# A nanobody against the helical face of a PadR domain

The nanobody covered a mostly helical surface of a bacterial protein containing a PadR transcription regulator N-terminal domain. Nonpolar and aromatic side chains lay there among polar and charged ones, bordered by loops and a strand.

Target sequence: MPKEYLGEFEELVLTLVAALQEDAYGAAITDEIENRLKREVNLSAVHVTLYRLQDKGFIKSALGGATGERGGRRKRIYTVTSAGMAMLRAMKEARLDLWKMIPQLKTSGA

Starting nanobody: QVQLQESGGGLVQAGGSLRLSCAASGRTDEIILTGWYRQAPGKEREFVATIVANGFKNYADSVKGRFTISRDNAKNTVYLQMNSLKPEDTAVYYCAAIDRYIESPYVGIKDMAYWGQGTQVTVSS

In silico complex, binder last:
């Protein structure tokens, strides 16, 4: 299915939504990209990508209730759907298969 | 295709307010982000505000607290409410949009797929 392939940035954002669990909101995803990957990224680009992933059915969102006591402080929290997890697993497995073909990266005892 | 048309510009005294409108027509379901940019004479076009289809809004530091971007989905129109206007806000204001097929990790002026023709805002002292 050709159109089920995600672009590099989409895959990155989807992976972070999965990794951040109940803390997956736009600013947190942005912080992870900048701090962990040392990549400058603007917050609007992350939100555009989150919109695309939701439109494709790979994530869903809801407003967080715990921080809503102060009004206006609520965060939109994203979670990965079963389709999103299947996509992540398929992309991970495909990439690992290609990594196994690189002799310089093989390690014994793994 | 998408076409964007700005309106609402004009002459206003410092401290006054204006509301700009950006009406979209055509394949408007393809728009994922709409924004406002402005260009003063002899200067480069600069970011003012954006709104993503999911409701996320972003503003340039120079306009925070004074300008508000909003969207009316029923009318396919994005608004820029400009309050407490200053002479420095004088510029041609352009509406721009990104369609849903852009896969750039950047959302800058070079990523805009559609542009309006602009509306003049003049703030007199």

All structures and binding changes were computed, and none was checked by experiment. Each design was built on the best one so far, called the reference, and compared with it. Numbering is sequential along each chain, and residues belong to the binder unless marked as the target's.

## Tyrosines of CDR3

The substitution p.Tyr101Ala removed a ring that only grazed target Arg52. Following it, the complex was predicted to be about equally stable. Ala101 made no lasting contact, suggesting that the ring had contributed little in this setting. The starting nanobody remained the reference.

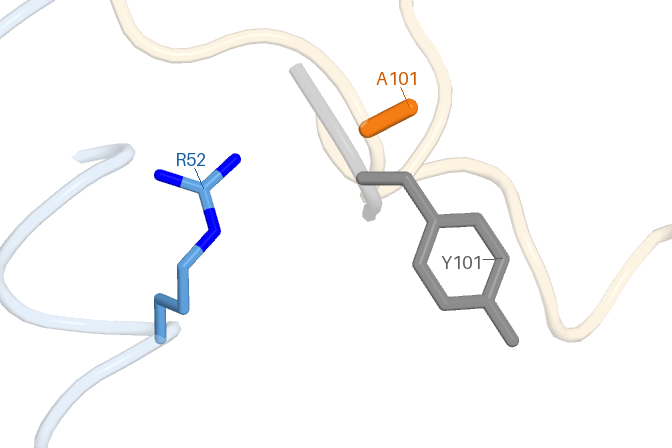
The site of p.Tyr101Ala beside target Arg52, with the old side chain gray, the new one orange and target residues blue. Only one of the repeated predictions is pictured each time, with dashes for its possible hydrogen bonds; a bond that most other predictions lack is treated as absent in the text.

In p.Tyr106Glu, the old ring lay loosely against target Glu40, Asn42 and Ala45. Computed binding was essentially unaltered, and the substitution was not kept. Glu106 still brushed target Asn42 and Ala45, as might be expected of a tolerant rim position.

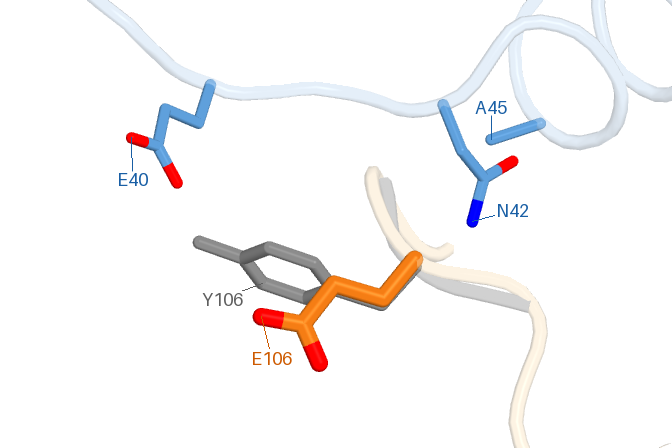
The site of p.Tyr106Glu, with target Glu40, Asn42 and Ala45.

## Around target His47 and Val48

The substitution p.Leu33Lys replaced a CDR1 leucine that rested on target Val48. When it was applied, contact with the target was expected to weaken greatly, and it was discarded. The nanobody could no longer be placed reliably, perhaps because burying a charge against valine is costly.

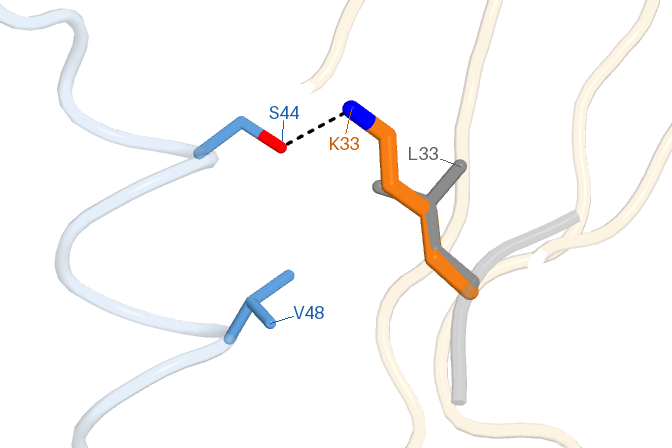
The site of p.Leu33Lys, with target Ser44 and Val48.

The next design combined p.Asn54Thr, p.Asn58Arg and p.Pro105Leu. Asn54 had hydrogen-bonded to target His47, Asn58 had skimmed target Ser44, and Pro105 had leaned on target Phe9. Following these substitutions, the modelled complex was far less stable, and none was kept. No trustworthy arrangement emerged, and the loss could not be assigned to any one change.

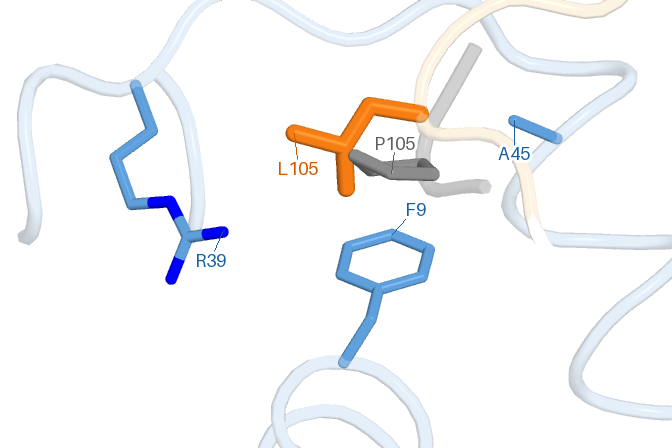
The site of p.Pro105Leu, with target Phe9, Arg39 and Ala45.

In CDR2, p.Val52Ser replaced a valine nestled against target His47 and Val48. Computed binding was weaker, so valine stayed. The binding geometry became uncertain; a small, polar serine probably could not supply the same nonpolar packing.

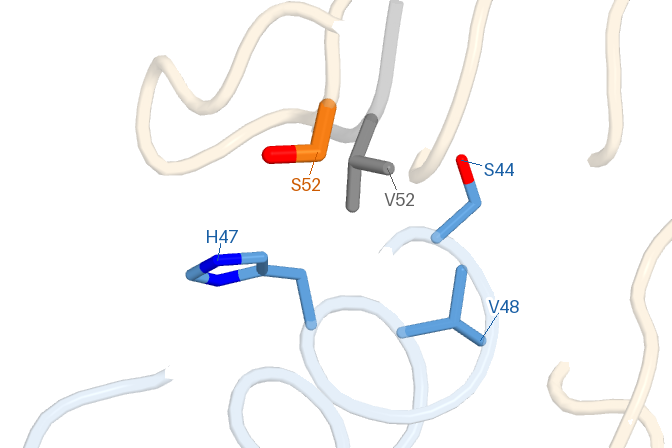
The site of p.Val52Ser, with target Ser44, His47 and Val48.

## Around target Phe9 and Glu10

Another design joined p.Asn58Asp, p.Glu103Asp and p.Tyr106Ser. Glu103 had sat near the like charge of target Glu10, while Asn58 and Tyr106 had made only their glancing contacts. With these applied, contact with the target was predicted to strengthen, and this design became the reference.

Asp103, though still near target Glu10, lay against target Gly7, hydrogen-bonded to the backbone of target Glu8 and Glu10, and formed a salt bridge with target Arg52. Asp58 and Ser106 touched only lightly. Elsewhere, the backbones of Pro105 and Val107 gained hydrogen bonds to target Asn42, Asn54 met target Tyr51, and Asp99 lost its backbone bond to target Arg52. Aspartate often accepts hydrogen bonds from exposed amides at the start of a helix, which may have helped at position 103, although the substitutions were not tested separately.

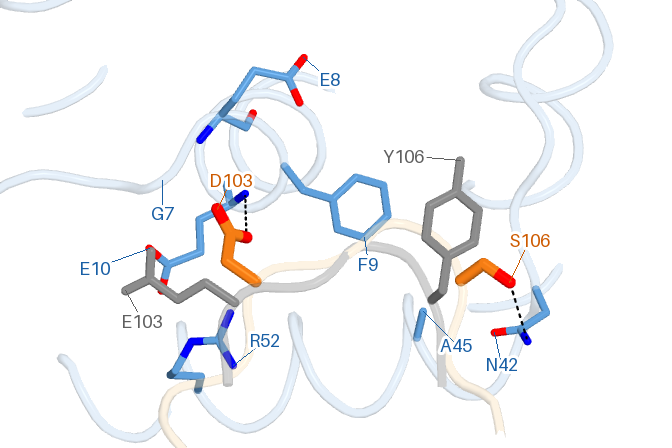
The sites of p.Glu103Asp and p.Tyr106Ser, with target Gly7 to Glu10, Asn42, Ala45 and Arg52.

The substitution p.Pro105Ile removed a proline that rested on target Phe9 and shared a backbone hydrogen bond with target Asn42. Following it, the predicted complex was less stable, so proline stayed. Ile105 still reached target Phe9 but lacked the hydrogen bond. Target Arg52 gained contact with Ile32 and lost its bond to the Arg100 backbone. Proline's rigid ring may have held the loop in a suitable shape.

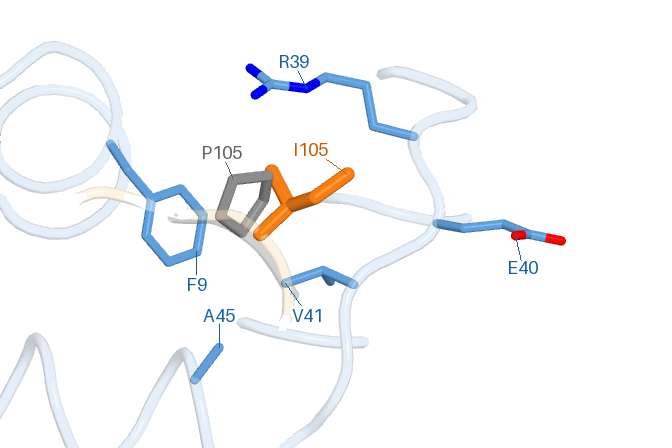
The site of p.Pro105Ile, with target Phe9, Arg39 to Val41, and Ala45.

## CDR2 beside target Tyr51

In p.Ala53Gly, the binder lost a methyl group that sat against target Tyr51. Computed binding was about the same, and the reference stood. Gly53 scarcely reached the ring, so that small contact seemed dispensable.

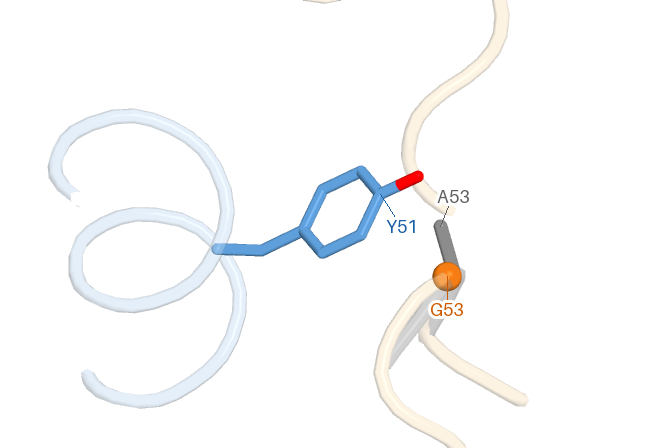
The site of p.Ala53Gly, with target Tyr51.

Next door, p.Asn54Ser shortened a residue that hydrogen-bonded to target His47 and Tyr78 and lay against target Tyr51. When it was applied, binding was expected to persist roughly unchanged, and it was not adopted. Ser54 kept only the packing. The lost bonds may have offered little advantage over bonds to water.

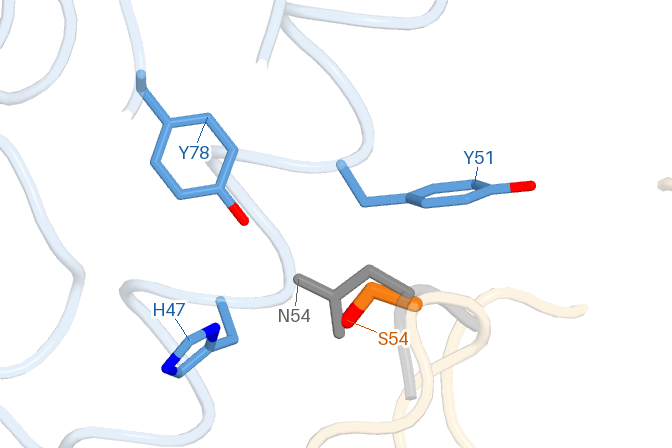
The site of p.Asn54Ser, with target His47, Tyr51 and Tyr78.

## CDR3 along the helix and its adjoining loop

The substitution p.Ile102Phe altered a residue whose backbone hydrogen-bonded to target Arg52. Following it, the modelled complex was about as stable as before, and isoleucine stayed. Phe102 preserved that bond and reached target Ala45 and Val48, while Ile32 met target Arg52. The added contacts brought no clear predicted benefit.

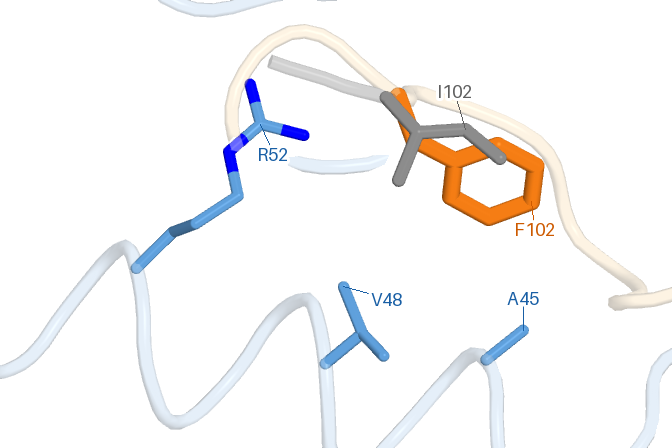
The site of p.Ile102Phe, with target Ala45, Val48 and Arg52.

With p.Pro105Val, the proline contacting target Phe9 and Asn42 was replaced again. Computed binding was weaker, and the design was dropped. Valine, like isoleucine, kept the packing but lost the backbone bond. Asp103 also let go of target Gly7 and Glu8, and Asn54 of target Tyr51, although Ile32 and Asp99 picked up target Arg52. Loop shape again seemed to matter more than hydrophobicity alone.

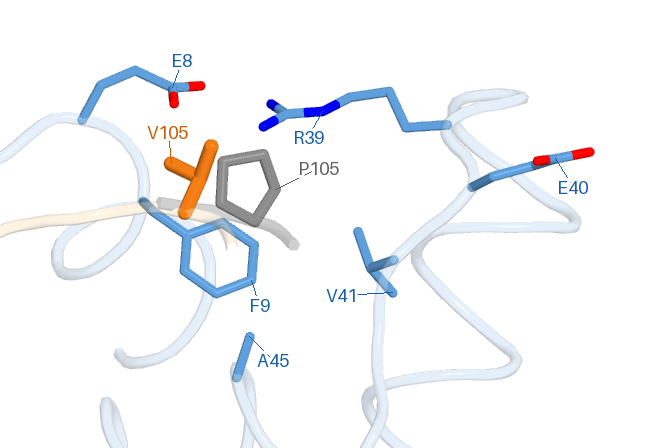
The site of p.Pro105Val, with target Glu8, Phe9, Arg39 to Val41, and Ala45.

The substitution p.Ile98Leu moved the branch point of a side chain with no persistent target contact. When it was applied, binding was predicted to strengthen, making this the new reference. Leu98 made no lasting contact in this model either, but Tyr101 now lay against target Glu10 and Val48 and hydrogen-bonded to target Thr49. Ile32, Leu33 and Arg100 lost contacts with target Tyr51, Val48 and Arg52, respectively. The benefit was probably indirect, through a repacking of CDR3 that brought Tyr101 into use.

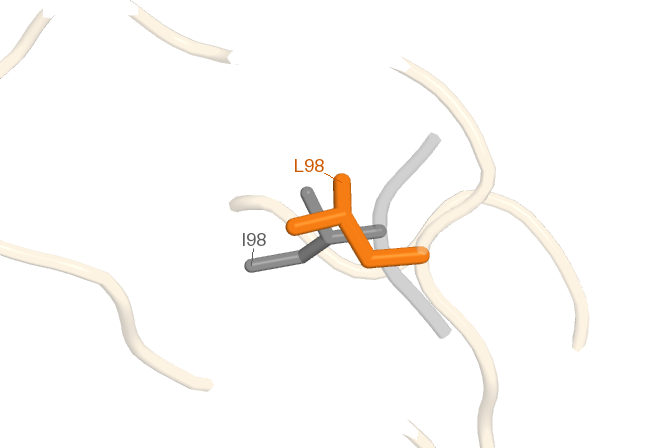
The site of p.Ile98Leu, with no target residue near enough to be drawn.

A further design combined p.Lys57Leu, p.Ser106Glu and p.Ala113Ser. Lys57 and Ala113 had no regular target partners, and Ser106 only brushed target Asn42 and Ala45. Following these substitutions, the predicted complex was about equally stable, and none was carried forward. Leu57 and Ser113 remained unengaged, while Leu33 regained target Val48 and Thr50 bonded to target Ser44. Glu106 pressed against target Glu40 and Val41, where repulsion between the glutamates may have offset the added packing.

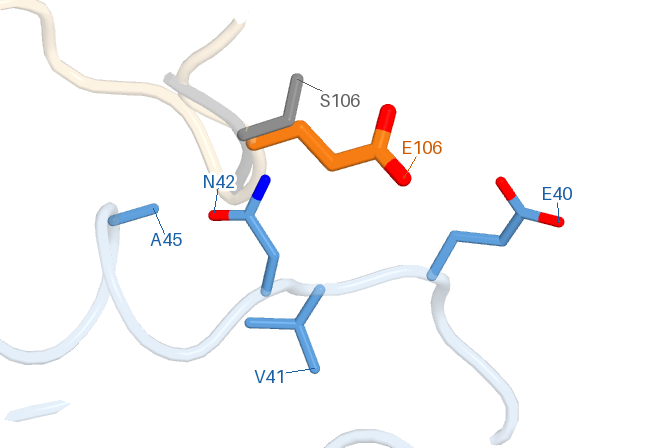
The site of p.Ser106Glu, with target Glu40, Val41, Asn42 and Ala45.

## CDR2 between the helix and the strand

The substitution p.Phe56Glu put an acid in place of a ring lying on target Leu43 and His47. Computed binding was tighter, and this design became the reference. Glu56 lay along target His47 and Arg76, forming a salt bridge with that arginine and a hydrogen bond with target Tyr78. Ile32, Leu33 and Thr50 gained contacts with target Tyr51, Val48 and Ser44, respectively, while Val52 left target Val48 and Asn54 lost its bond to target His47. The carboxylate probably suited polar partners on the strand that phenylalanine could not satisfy.

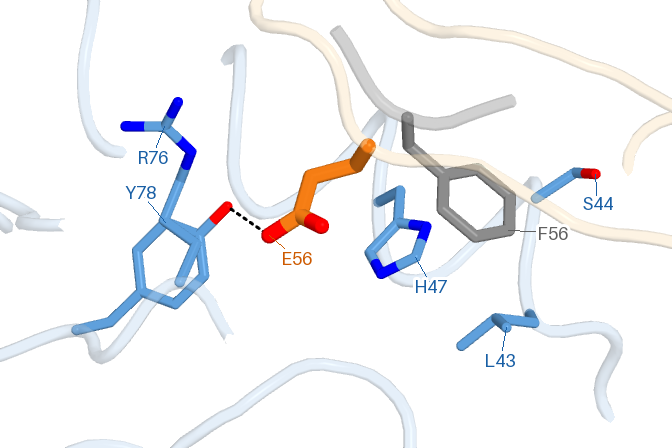
The site of p.Phe56Glu, with target Leu43, Ser44, His47, Arg76 and Tyr78.

In p.Ala53Phe, a large ring replaced the methyl group against target Tyr51. When it was applied, contact with the target was expected to weaken sharply, so alanine stayed. No dependable binding geometry was found. Since glycine had been tolerated, lack of room was a plausible cause.

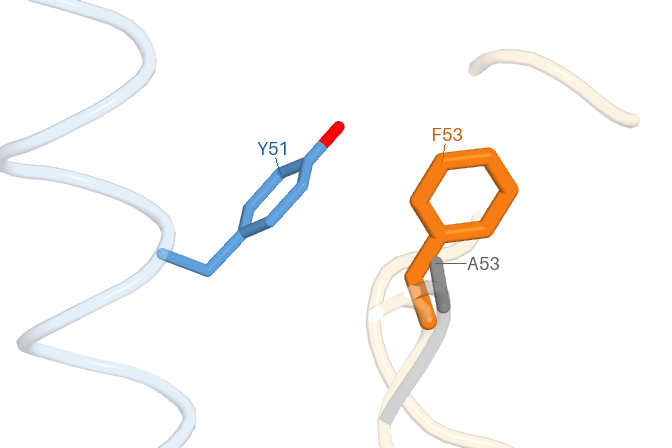
The site of p.Ala53Phe, with target Tyr51.

## The target backbone from Gly7 to Glu10

The substitution p.Asp103Thr replaced an aspartate that, despite the nearby charge of target Glu10, rested on target Gly7 and Phe9 and hydrogen-bonded to the target backbone from Glu8 to Glu10. Following it, the modelled complex was far less stable, and aspartate stayed. Thr103 merely grazed target Arg52, and Tyr101 lost its packing against target Glu10, Val48 and Thr49. New contacts from Ile102 to target Arg52 and from Val107 to target Ser44 did not compensate. Neither threonine nor the original glutamate made aspartate's backbone bonds, suggesting that both a carboxylate and a short reach mattered.

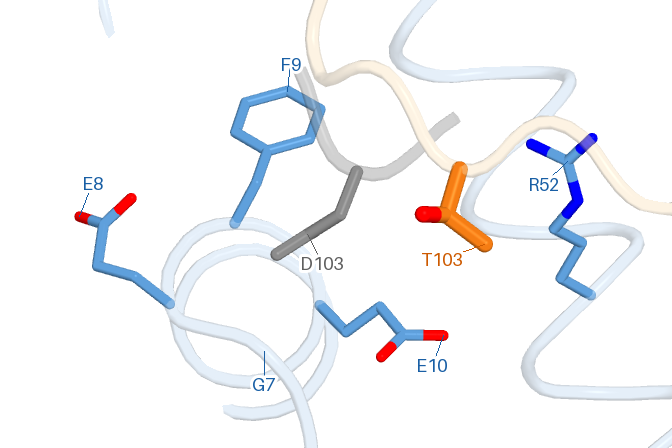
The site of p.Asp103Thr, with target Gly7 to Glu10 and Arg52.

## The whole interface

The best design carried p.Phe56Glu, p.Asn58Asp, p.Ile98Leu, p.Glu103Asp and p.Tyr106Ser. It was predicted to bind far better than the starting nanobody, with a confidently modelled interface.

Final nanobody: QVQLQESGGGLVQAGGSLRLSCAASGRTDEIILTGWYRQAPGKEREFVATIVANGEKDYADSVKGRFTISRDNAKNTVYLQMNSLKPEDTAVYYCAALDRYIDSPSVGIKDMAYWGQGTQVTVSS

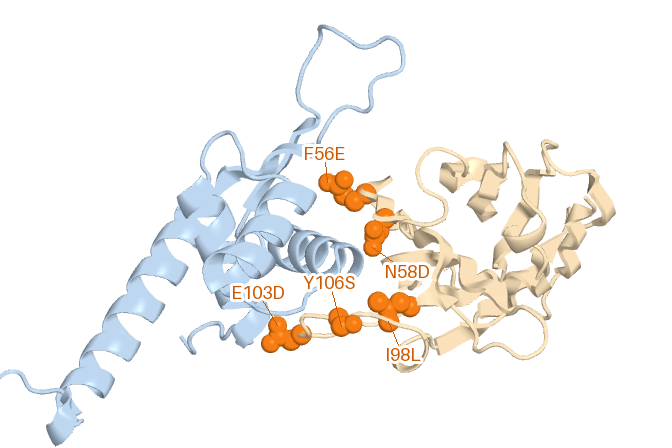
The whole final complex, with the target pale blue, the binder pale orange and side chains that differ from the start as orange spheres.

The predictions favored a nonpolar center, with Ile32, Leu33, Val52 and a small residue at position 53 covering target His47, Val48 and Tyr51. They preferred leucine at position 98, which in the final model joined Tyr101 on target Val48. Around this center they favored well-placed acids: Asp103 at the backbone of target Glu8 to Glu10, and Glu56 at target Arg76 and Tyr78. Asp58 bonded to target Ser44, though its own contribution was never isolated. Proline suited position 105, pairing contact with target Phe9 with a backbone bond to target Asn42.

Positions 54, 102 and 106 appeared more forgiving. The changes to avoid, by these predictions, were a positive charge at 33, a small polar residue at 52, bulk at 53, and the loss of Asp103 or Pro105.